# Mutating a nanobody against an actinomycete (2Fe-2S)-binding protein

The surface that the binder covers on this (2Fe-2S)-binding protein from Actinomycetes consists mostly of loops, including the C-terminal end of the sequence shown, with some helix and strand. It mixes nonpolar side chains with acidic ones. The binder is a 116-residue nanobody, numbered sequentially rather than by an antibody scheme. All structures and binding outcomes here are computed, not measured.

Target: MTAEAIRVARTDATGNTVLEVEIYGSTHVLDWPPGKKLLDVLLDAGIDAPYVCRESACATCICSVKSGQTRMLMNESLIDSEVADGFTLACQTLPESDRVQIFFDG

Starting nanobody: EVKLVESGGGLVQPGGSLRLSCAASGSGSIIFKMGWYRQTPGKQRDLVADIRLSGRTNYGDSVKGRFTISRDNTKNTVYLQMNSLKPEDTAVYYCYGRTLSGVEYWGQGTQVTVSS

Predicted complex (target, then binder):
């Protein structure tokens, strides 16, 4: 997928965010539908992202937002300064911008 | 601010087993990496094992296949199961933690002695 192909895909009627994720030394480019949690996007694409509780309590699914905007549905484990530093819980994360770049330090 | 408390050390015969525990308490900061180092007198601390929040593990070469590290992220507790212990495993075992911001913490250490 080229950058031009990515821009074309984003002009369709779906309104999907372009997700770039770096995990386990590989970079993946995926479509991220509005309202779908980041963890579910990754697992449905066959990427073995880390998780346990899926309820924001254990932080196993932690990752970094390198660019773009996101929000969390629930957050019982990250403190405000960690969120301000760009950390998010993949099991609770929704996209809020046209492109989001995610990094798992695993 | 973060306090690491080890338990489970002691004296054991060669071929025996021990389980170490280390609980972290203090601020609400996420402890990204937890693990164990060991030290004999006059030597540097050597990595025994560590484990990240994701469950990804790293082991020192001399303990692979004999030691297993695990963690319970809801309890901020790390465990080290030590099987097939040898006299050369005798050391002080220190709990280690690193926060998301990179701040490192060490426990007081617990003695493990493997002797006939």
């Amino acid at each position: 997928m080229t950058a031009e192909a990515i821009r074309v895909a984003r002009t369709d009627a779906t309104g999907n965010t372009v997700l770039e994720v770096e995990i386990y030394g590989s970079t993946h480019v995926l479509d991220w539908p509005p309202g779908k949690k980041l963890l579910d996007v990754l697992l449905d694409a066959g990427i073995d992202a880390p998780y346990v509780c899926r309820e924001s309590a254990c932080a196993t699914c932690i990752c970094s937002v390198k660019s773009g905007q996101t929000r969390m549905l629930m957050n019982e484990s990250l403190i405000d300064s960690e969120v301000a530093d760009g950390f998010t819980l993949a099991c609770q994360t929704l996209p809020e911008s046209d492109r989001v770049q995610i990094f798992f330090d695993g | 601010e973060v306090k690491l408390v080890e338990s489970g050390g002691g004296l054991v015969q060669p071929g025996g087993s021990l389980r170490l525990s280390c609980a972290a308490s203090g601020s609400g900061s996420i402890i990204f990496k937890m693990g164990w180092y060991r030290q004999t007198p006059g030597k540097q601390r050597d990595l025994v094992a560590d484990i990240r929040l994701s469950g990804r593990t790293n082991y020192g070469d001399s303990v692979k296949g004999r030691f297993t590290i695990s963690r319970d992220n809801t309890k901020n507790t790390v465990y080290l199961q030590m099987n097939s212990l040898k006299p050369e495993d005798t050391a002080v075992y220190y709990c280690y933690g690193r926060t998301l911001s990179g701040v490192e913490y060490w426990g007081q250490g617990t003695q493990v002695t493997v002797s006939s």

In the starting model, the binder's Ile30 (CDR1) rests on target Ser77, Leu78 and Glu82, and Leu100 (CDR3) on target Ile62, Glu82 and Phe87. Binder Phe32 (CDR1), Arg52 and Arg56 (CDR2) gather around target Asp105 and Gly106, while framework Asn73 and Thr74 lie against target Cys58. Each round mutates the incumbent, the best design so far.

## Round 1: I30T/S54G

With I30T/S54G, predicted binding goes up. Thr30 trades isoleucine's packing for a side-chain hydrogen bond to target Glu82, keeping the backbone one. In CDR2, Gly54 gives up target Pro50 and forms a backbone hydrogen bond with target Gly106, while binder Leu53 settles onto target Ala59 and Ile62. Glycine's flexibility may let the loop seat more closely, but neither mutation is isolated. Both are carried forward.

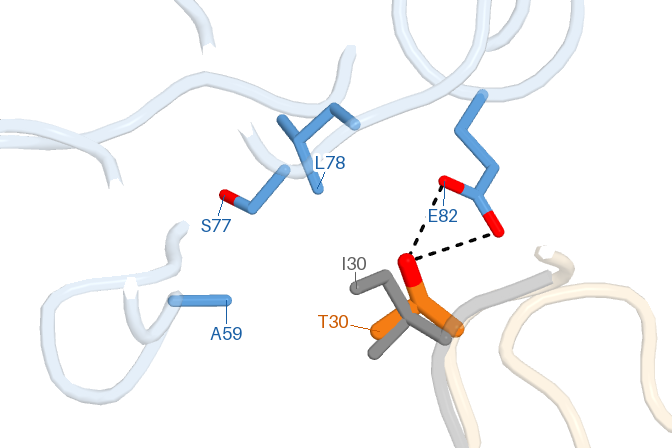
I30T beside target Ala59, Ser77, Leu78 and Glu82, with the old side chain gray, the new one orange and target residues blue. These views use one predicted model apiece and draw its polar contacts as dashes; the text goes by what most predictions agree on, which may be fewer bonds.

## Round 2: S29M/L100F

One would expect the S29M/L100F variant to bind far more weakly than the incumbent. No reliable complex is predicted. Ser29 in CDR1 only grazes target Ile79 and Glu82, whereas Leu100 sits against target Ile62, Glu82 and Phe87. Either change could disturb the fit, and both are discarded.

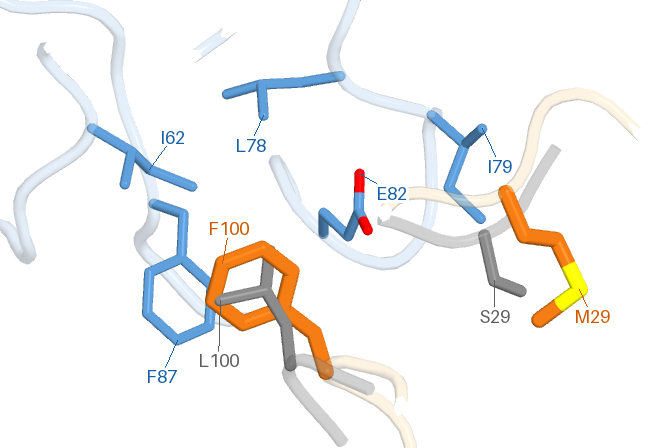
S29M/L100F with target Ile62, Ile79, Glu82 and Phe87.

## Round 3: R56Y

The R56Y variant is a weaker predicted binder than the incumbent. Arg56 lies against target Gly106, and with tyrosine there the binder has no dependable placement. A rigid ring may suit this acidic end of the target poorly. Arg56 stays.

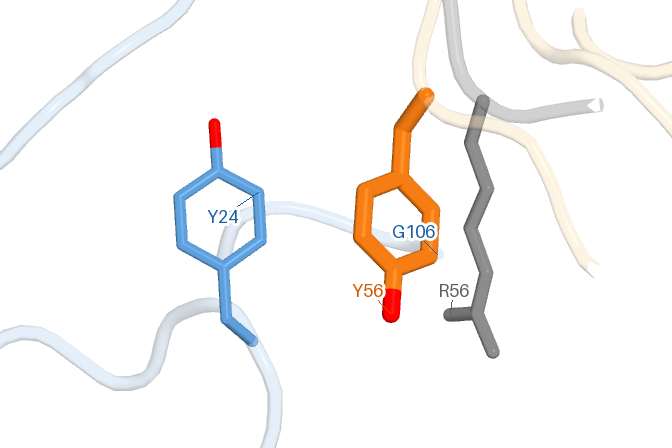
R56Y with target Tyr24 and Gly106.

## Round 4: F32Y/L53V/G55W

With F32Y/L53V/G55W in place, the binder is predicted to bind worse. Tyr32 adds hydrogen bonds to target Asp105 and Gly106, and Trp55 in CDR2 reaches target Val52 and Thr60. However, the shorter Val53 loses target Ile62, and binder Asn73 stops packing against target Cys58. These losses may outweigh the gains, and the set is dropped.

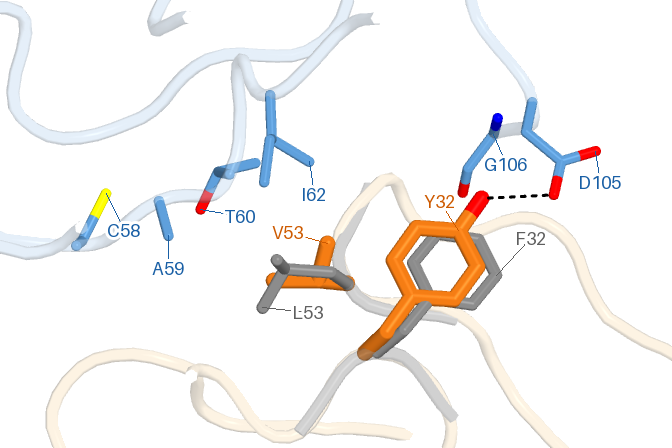
F32Y/L53V with target Ala59, Ile62, Asp105 and Gly106.

## Round 5: G28Y/S29T/G54K

Introduced into the incumbent, G28Y/S29T/G54K produces a large loss in predicted binding. The complex cannot be modelled with confidence. Gly28 and Ser29 in CDR1 are peripheral, but Gly54 bonds to the backbone of target Gly106, where a long lysine may find little room. None is kept.

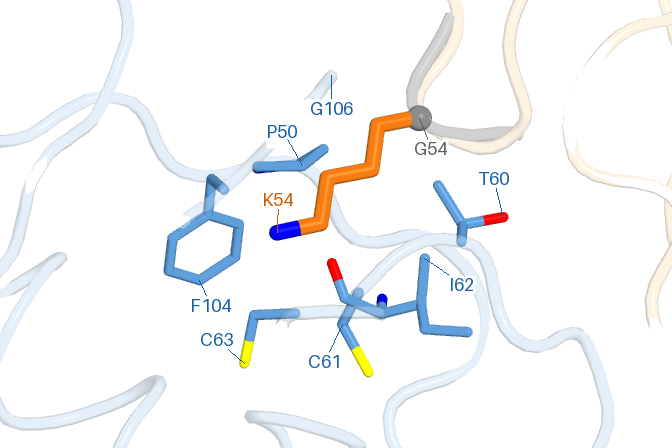
G54K, laid onto the earlier design's pose, with target Pro50, Thr60, Ile62 and Gly106.

## Round 6: G55S

With G55S, predicted binding goes down. Ser55 keeps glycine's backbone hydrogen bond to target Gly106 and adds nothing, so the contacts do not explain the decline. The incumbent stands.

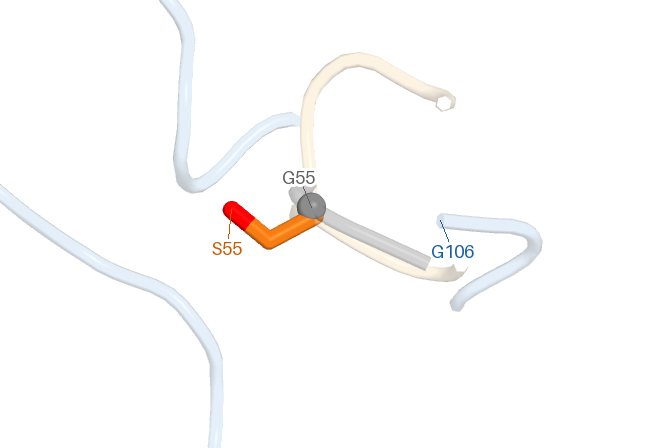
G55S beside target Gly106.

## Round 7: T30I/L53M/G55F

One would expect the T30I/L53M/G55F variant to bind far more tightly than the incumbent. The restored Ile30 gives up threonine's side-chain hydrogen bond but packs against target Ala59, Ile62, Ser77, Leu78 and Glu82. Met53 keeps leucine's partners, and Phe55 covers target Val52 and Thr60 while retaining the backbone bond to Gly106. Binder Phe32 also reaches target Ile62. Broader nonpolar burial is a plausible cause, though the credit cannot be divided. All three are carried forward.

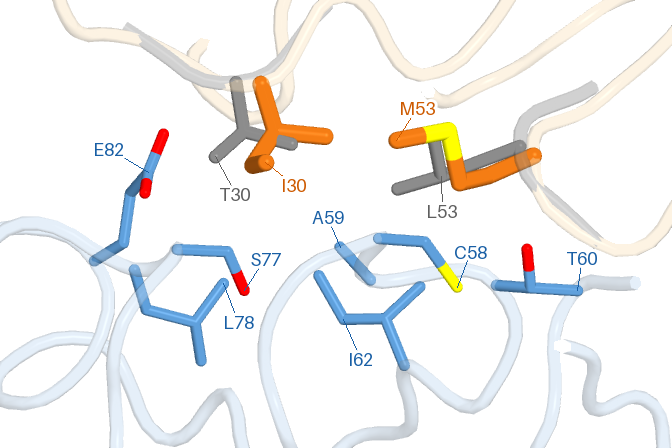
T30I/L53M with target Ala59, Ile62, Ser77, Leu78 and Glu82.

## Round 8: M53D/F55G

The M53D/F55G variant is a much weaker predicted binder than the incumbent. It finds no convincing position on the target. Asp53 would put a charge against nonpolar target Ala59 and Ile62, and Gly55 removes the ring from target Val52 and Thr60. Earlier designs dock with Gly55, which makes the aspartate the likelier reason docking fails. Both are rejected.

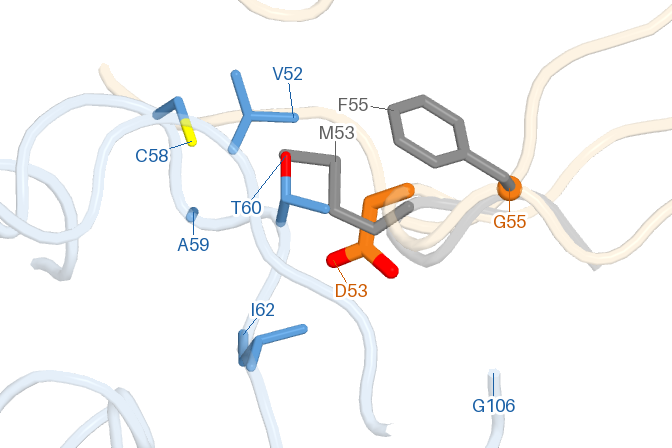
M53D/F55G, laid onto the earlier design's pose, with target Val52, Ala59, Thr60 and Ile62.

## Round 9: S29W/R56Y

With S29W/R56Y in place, the binder is predicted to bind far worse. As in round 3, replacing Arg56 beside target Gly106 with tyrosine leaves no trustworthy complex. The bulky Trp29 may add to the damage. Neither is retained.

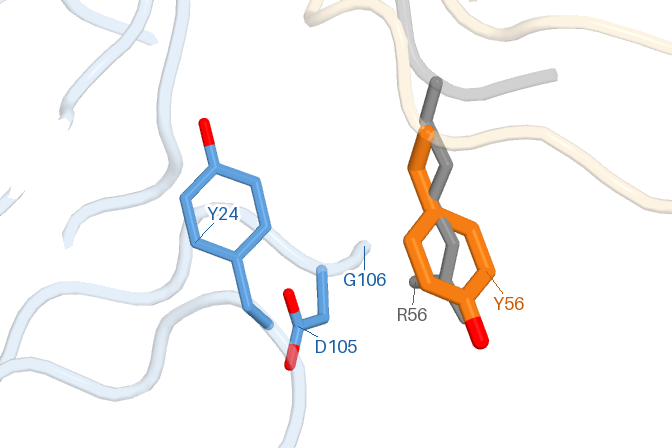
R56Y with target Tyr24, Asp105 and Gly106.

## Round 10: S29R/L100I

Introduced into the incumbent, S29R/L100I produces a loss in predicted binding. Ile100 keeps leucine's partners, and Arg29 gains packing on target Ile79 and a salt bridge to target Glu82. However, binder Ile30 loses target Ile62 and all contact with Glu82, including its backbone hydrogen bond. The new salt bridge may come at its neighbor's expense. The incumbent stands.

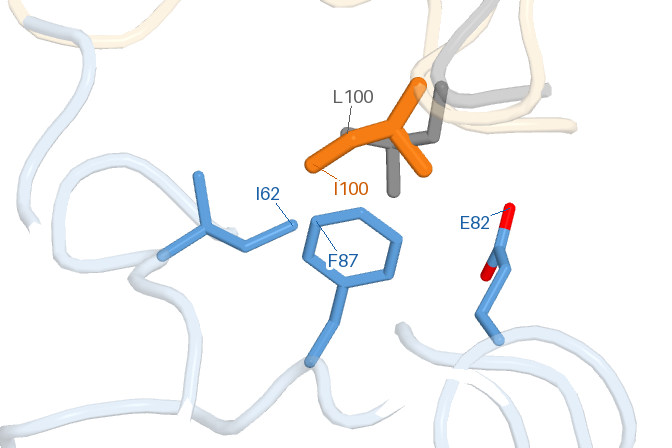
L100I with target Ile62, Glu82 and Phe87.

## Round 11: F32G

With F32G, predicted binding goes up. The ring's packing on target Ile62 and Asp105 disappears, and glycine makes no lasting contact. Binder Arg52 now packs against Asp105, and Arg56 takes over its hydrogen bond to that residue's backbone. Removing the ring may let these charged neighbors settle better around the aspartate. Gly32 is carried forward.

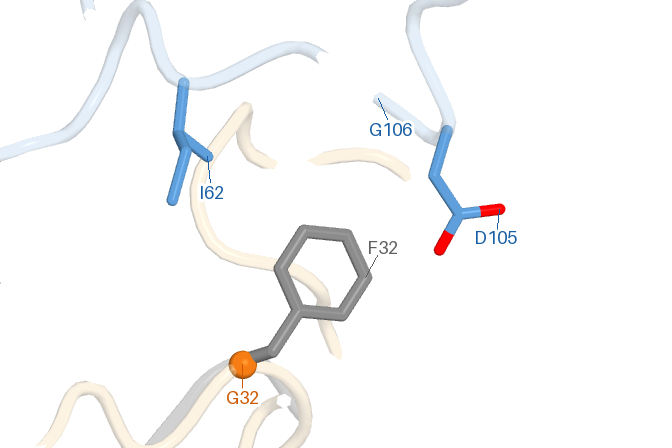
F32G with target Ile62, Asp105 and Gly106.

## Round 12: S29P/F55L/L100M

One would expect the S29P/F55L/L100M variant to bind more weakly than the incumbent. Pro29 remains peripheral, Leu55 keeps target Thr60 but misses Val52, and Met100 loses target Glu82. The thinner packing probably accounts for the decline, and the set is dropped.

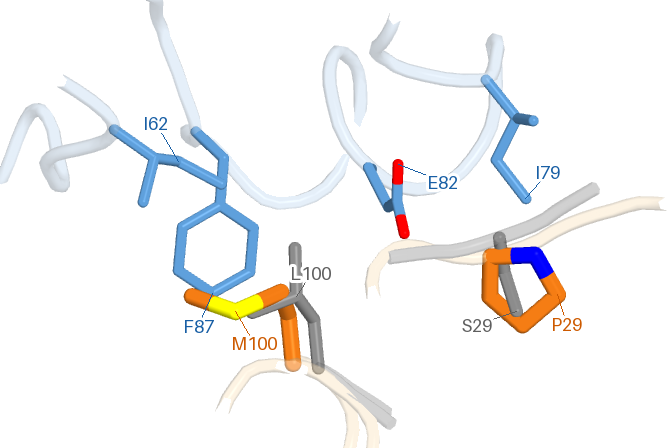
S29P/L100M with target Ile62, Ile79, Glu82 and Phe87.

## Round 13: S29L/I30V/R52H/F55H

The S29L/I30V/R52H/F55H variant is a much weaker predicted binder than the incumbent. Leu29 gains target Ile79, but the smaller Val30 loses target Ala59, Ser77 and Leu78. His52 lacks the salt bridge to target Asp105, and His55 only brushes target Thr60 and Gly106. Packing and charge pairing erode together, so no single cause stands out. None is kept.

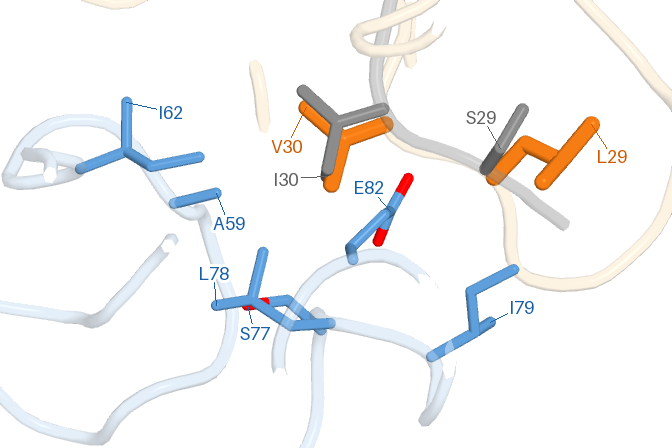
S29L/I30V with target Ala59, Ser77, Leu78, Ile79 and Glu82.

## Round 14: S29R/G32F/M53L/F55G

With S29R/G32F/M53L/F55G in place, the binder is predicted to bind far worse. Leu53 matches methionine's contacts, but Gly55 uncovers target Val52 and Thr60. Phe32 returns to target Asp105, and binder Arg52 stops packing there. Arg29 makes no stable contact, yet binder Ile30 again loses target Glu82, suggesting that arginine unsettles CDR1. The set is discarded.

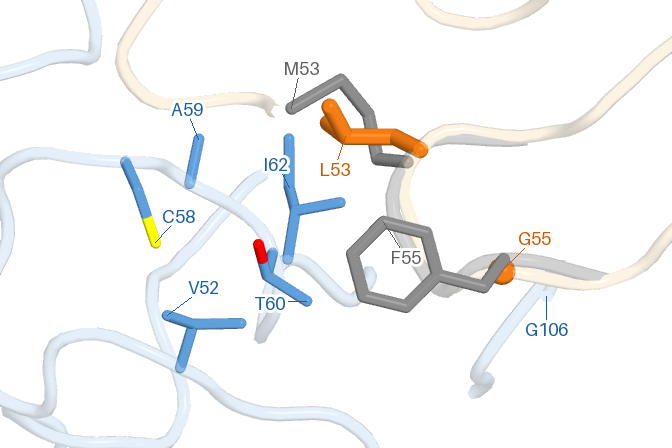
M53L/F55G with target Val52, Ala59, Thr60 and Ile62.

## Round 15: I30N/R52G/F55L/L100W

Introduced into the incumbent, I30N/R52G/F55L/L100W produces a large loss in predicted binding. Asn30 hydrogen-bonds to target Ser77 and Glu82 but abandons Ala59 and Leu78. Gly52 forfeits the salt bridge to target Asp105, and binder Arg56 loses its bond there too. Leu55 loses target Val52 and Gly106. Trp100 keeps leucine's partners, so bulk at this position need not prevent docking. The new polar contacts apparently cannot offset the losses, and the incumbent stands.

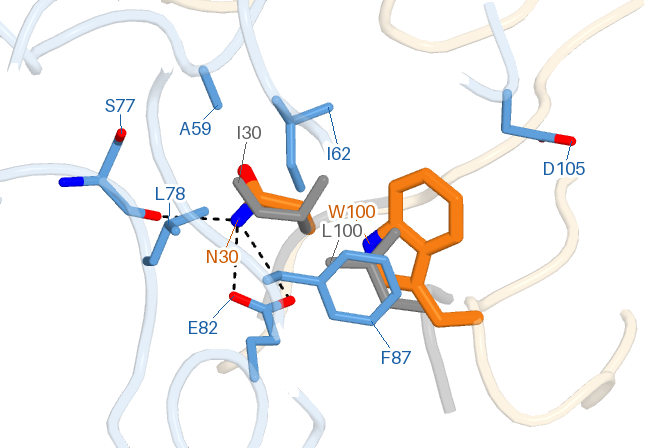
I30N/L100W with target Ile62, Ser77, Leu78, Glu82 and Phe87.

## Round 16: G28K/G32H/R52K/R56S

With G28K/G32H/R52K/R56S, predicted binding goes up. His32 adds a hydrogen bond to target Asp105. Lys52 preserves the salt bridge and supplies the bond to the Asp105 backbone that position 56 gives up. Ser56 still holds target Gly106, while Lys28 merely skims target Ser77 and Ile79. A better polar fit around Asp105 is a reasonable inference, though no mutation is isolated. All four are kept.

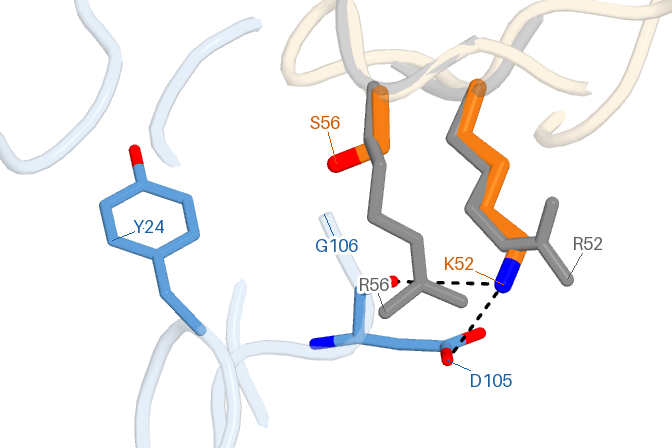
R52K/R56S with target Tyr24, Asp105 and Gly106.

## What this target wants from a binder

The round 16 design is the best overall, with a confidently modelled interface and far better predicted binding than the start. Its net mutations are G28K/F32H/R52K/L53M/S54G/G55F/R56S.

Final nanobody: EVKLVESGGGLVQPGGSLRLSCAASGSKSIIHKMGWYRQTPGKQRDLVADIKMGFSTNYGDSVKGRFTISRDNTKNTVYLQMNSLKPEDTAVYYCYGRTLSGVEYWGQGTQVTVSS

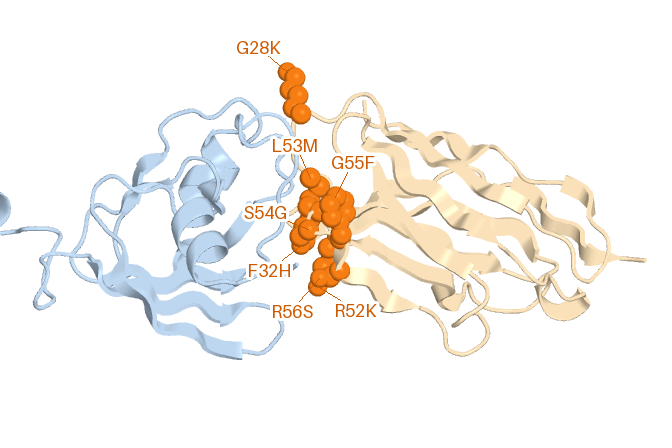
The final complex, with the target pale blue, the binder pale orange and side chains that differ from the start as orange spheres.

The predictions favor broad nonpolar coverage centered on target Ala59 and Ile62. Binder Ile30 and Met53 both meet these residues, with Ile30 extending to Leu78 and bonding through its backbone to Glu82. Binder Leu100 spans target Ile62, Glu82 and Phe87, and Phe55 covers target Val52 and Thr60, the latter also hydrogen-bonded by framework Asn73.

At the target's C-terminal end, they favor a long, positively charged side chain at binder position 52 to pair with Asp105, and a hydrogen-bonding histidine rather than phenylalanine at 32. The backbone of binder residues 54 to 56 holds target Gly106, with glycine preferred at 54 and serine sufficient at 56.

The predictions disfavor tyrosine at binder position 56 and serine in place of glycine at 55. With less certainty, because these come only in combinations, they also argue against aspartate or valine at 53, lysine at 54, losing the charge at 52, giving up Phe55, and replacing Ser29 or Leu100.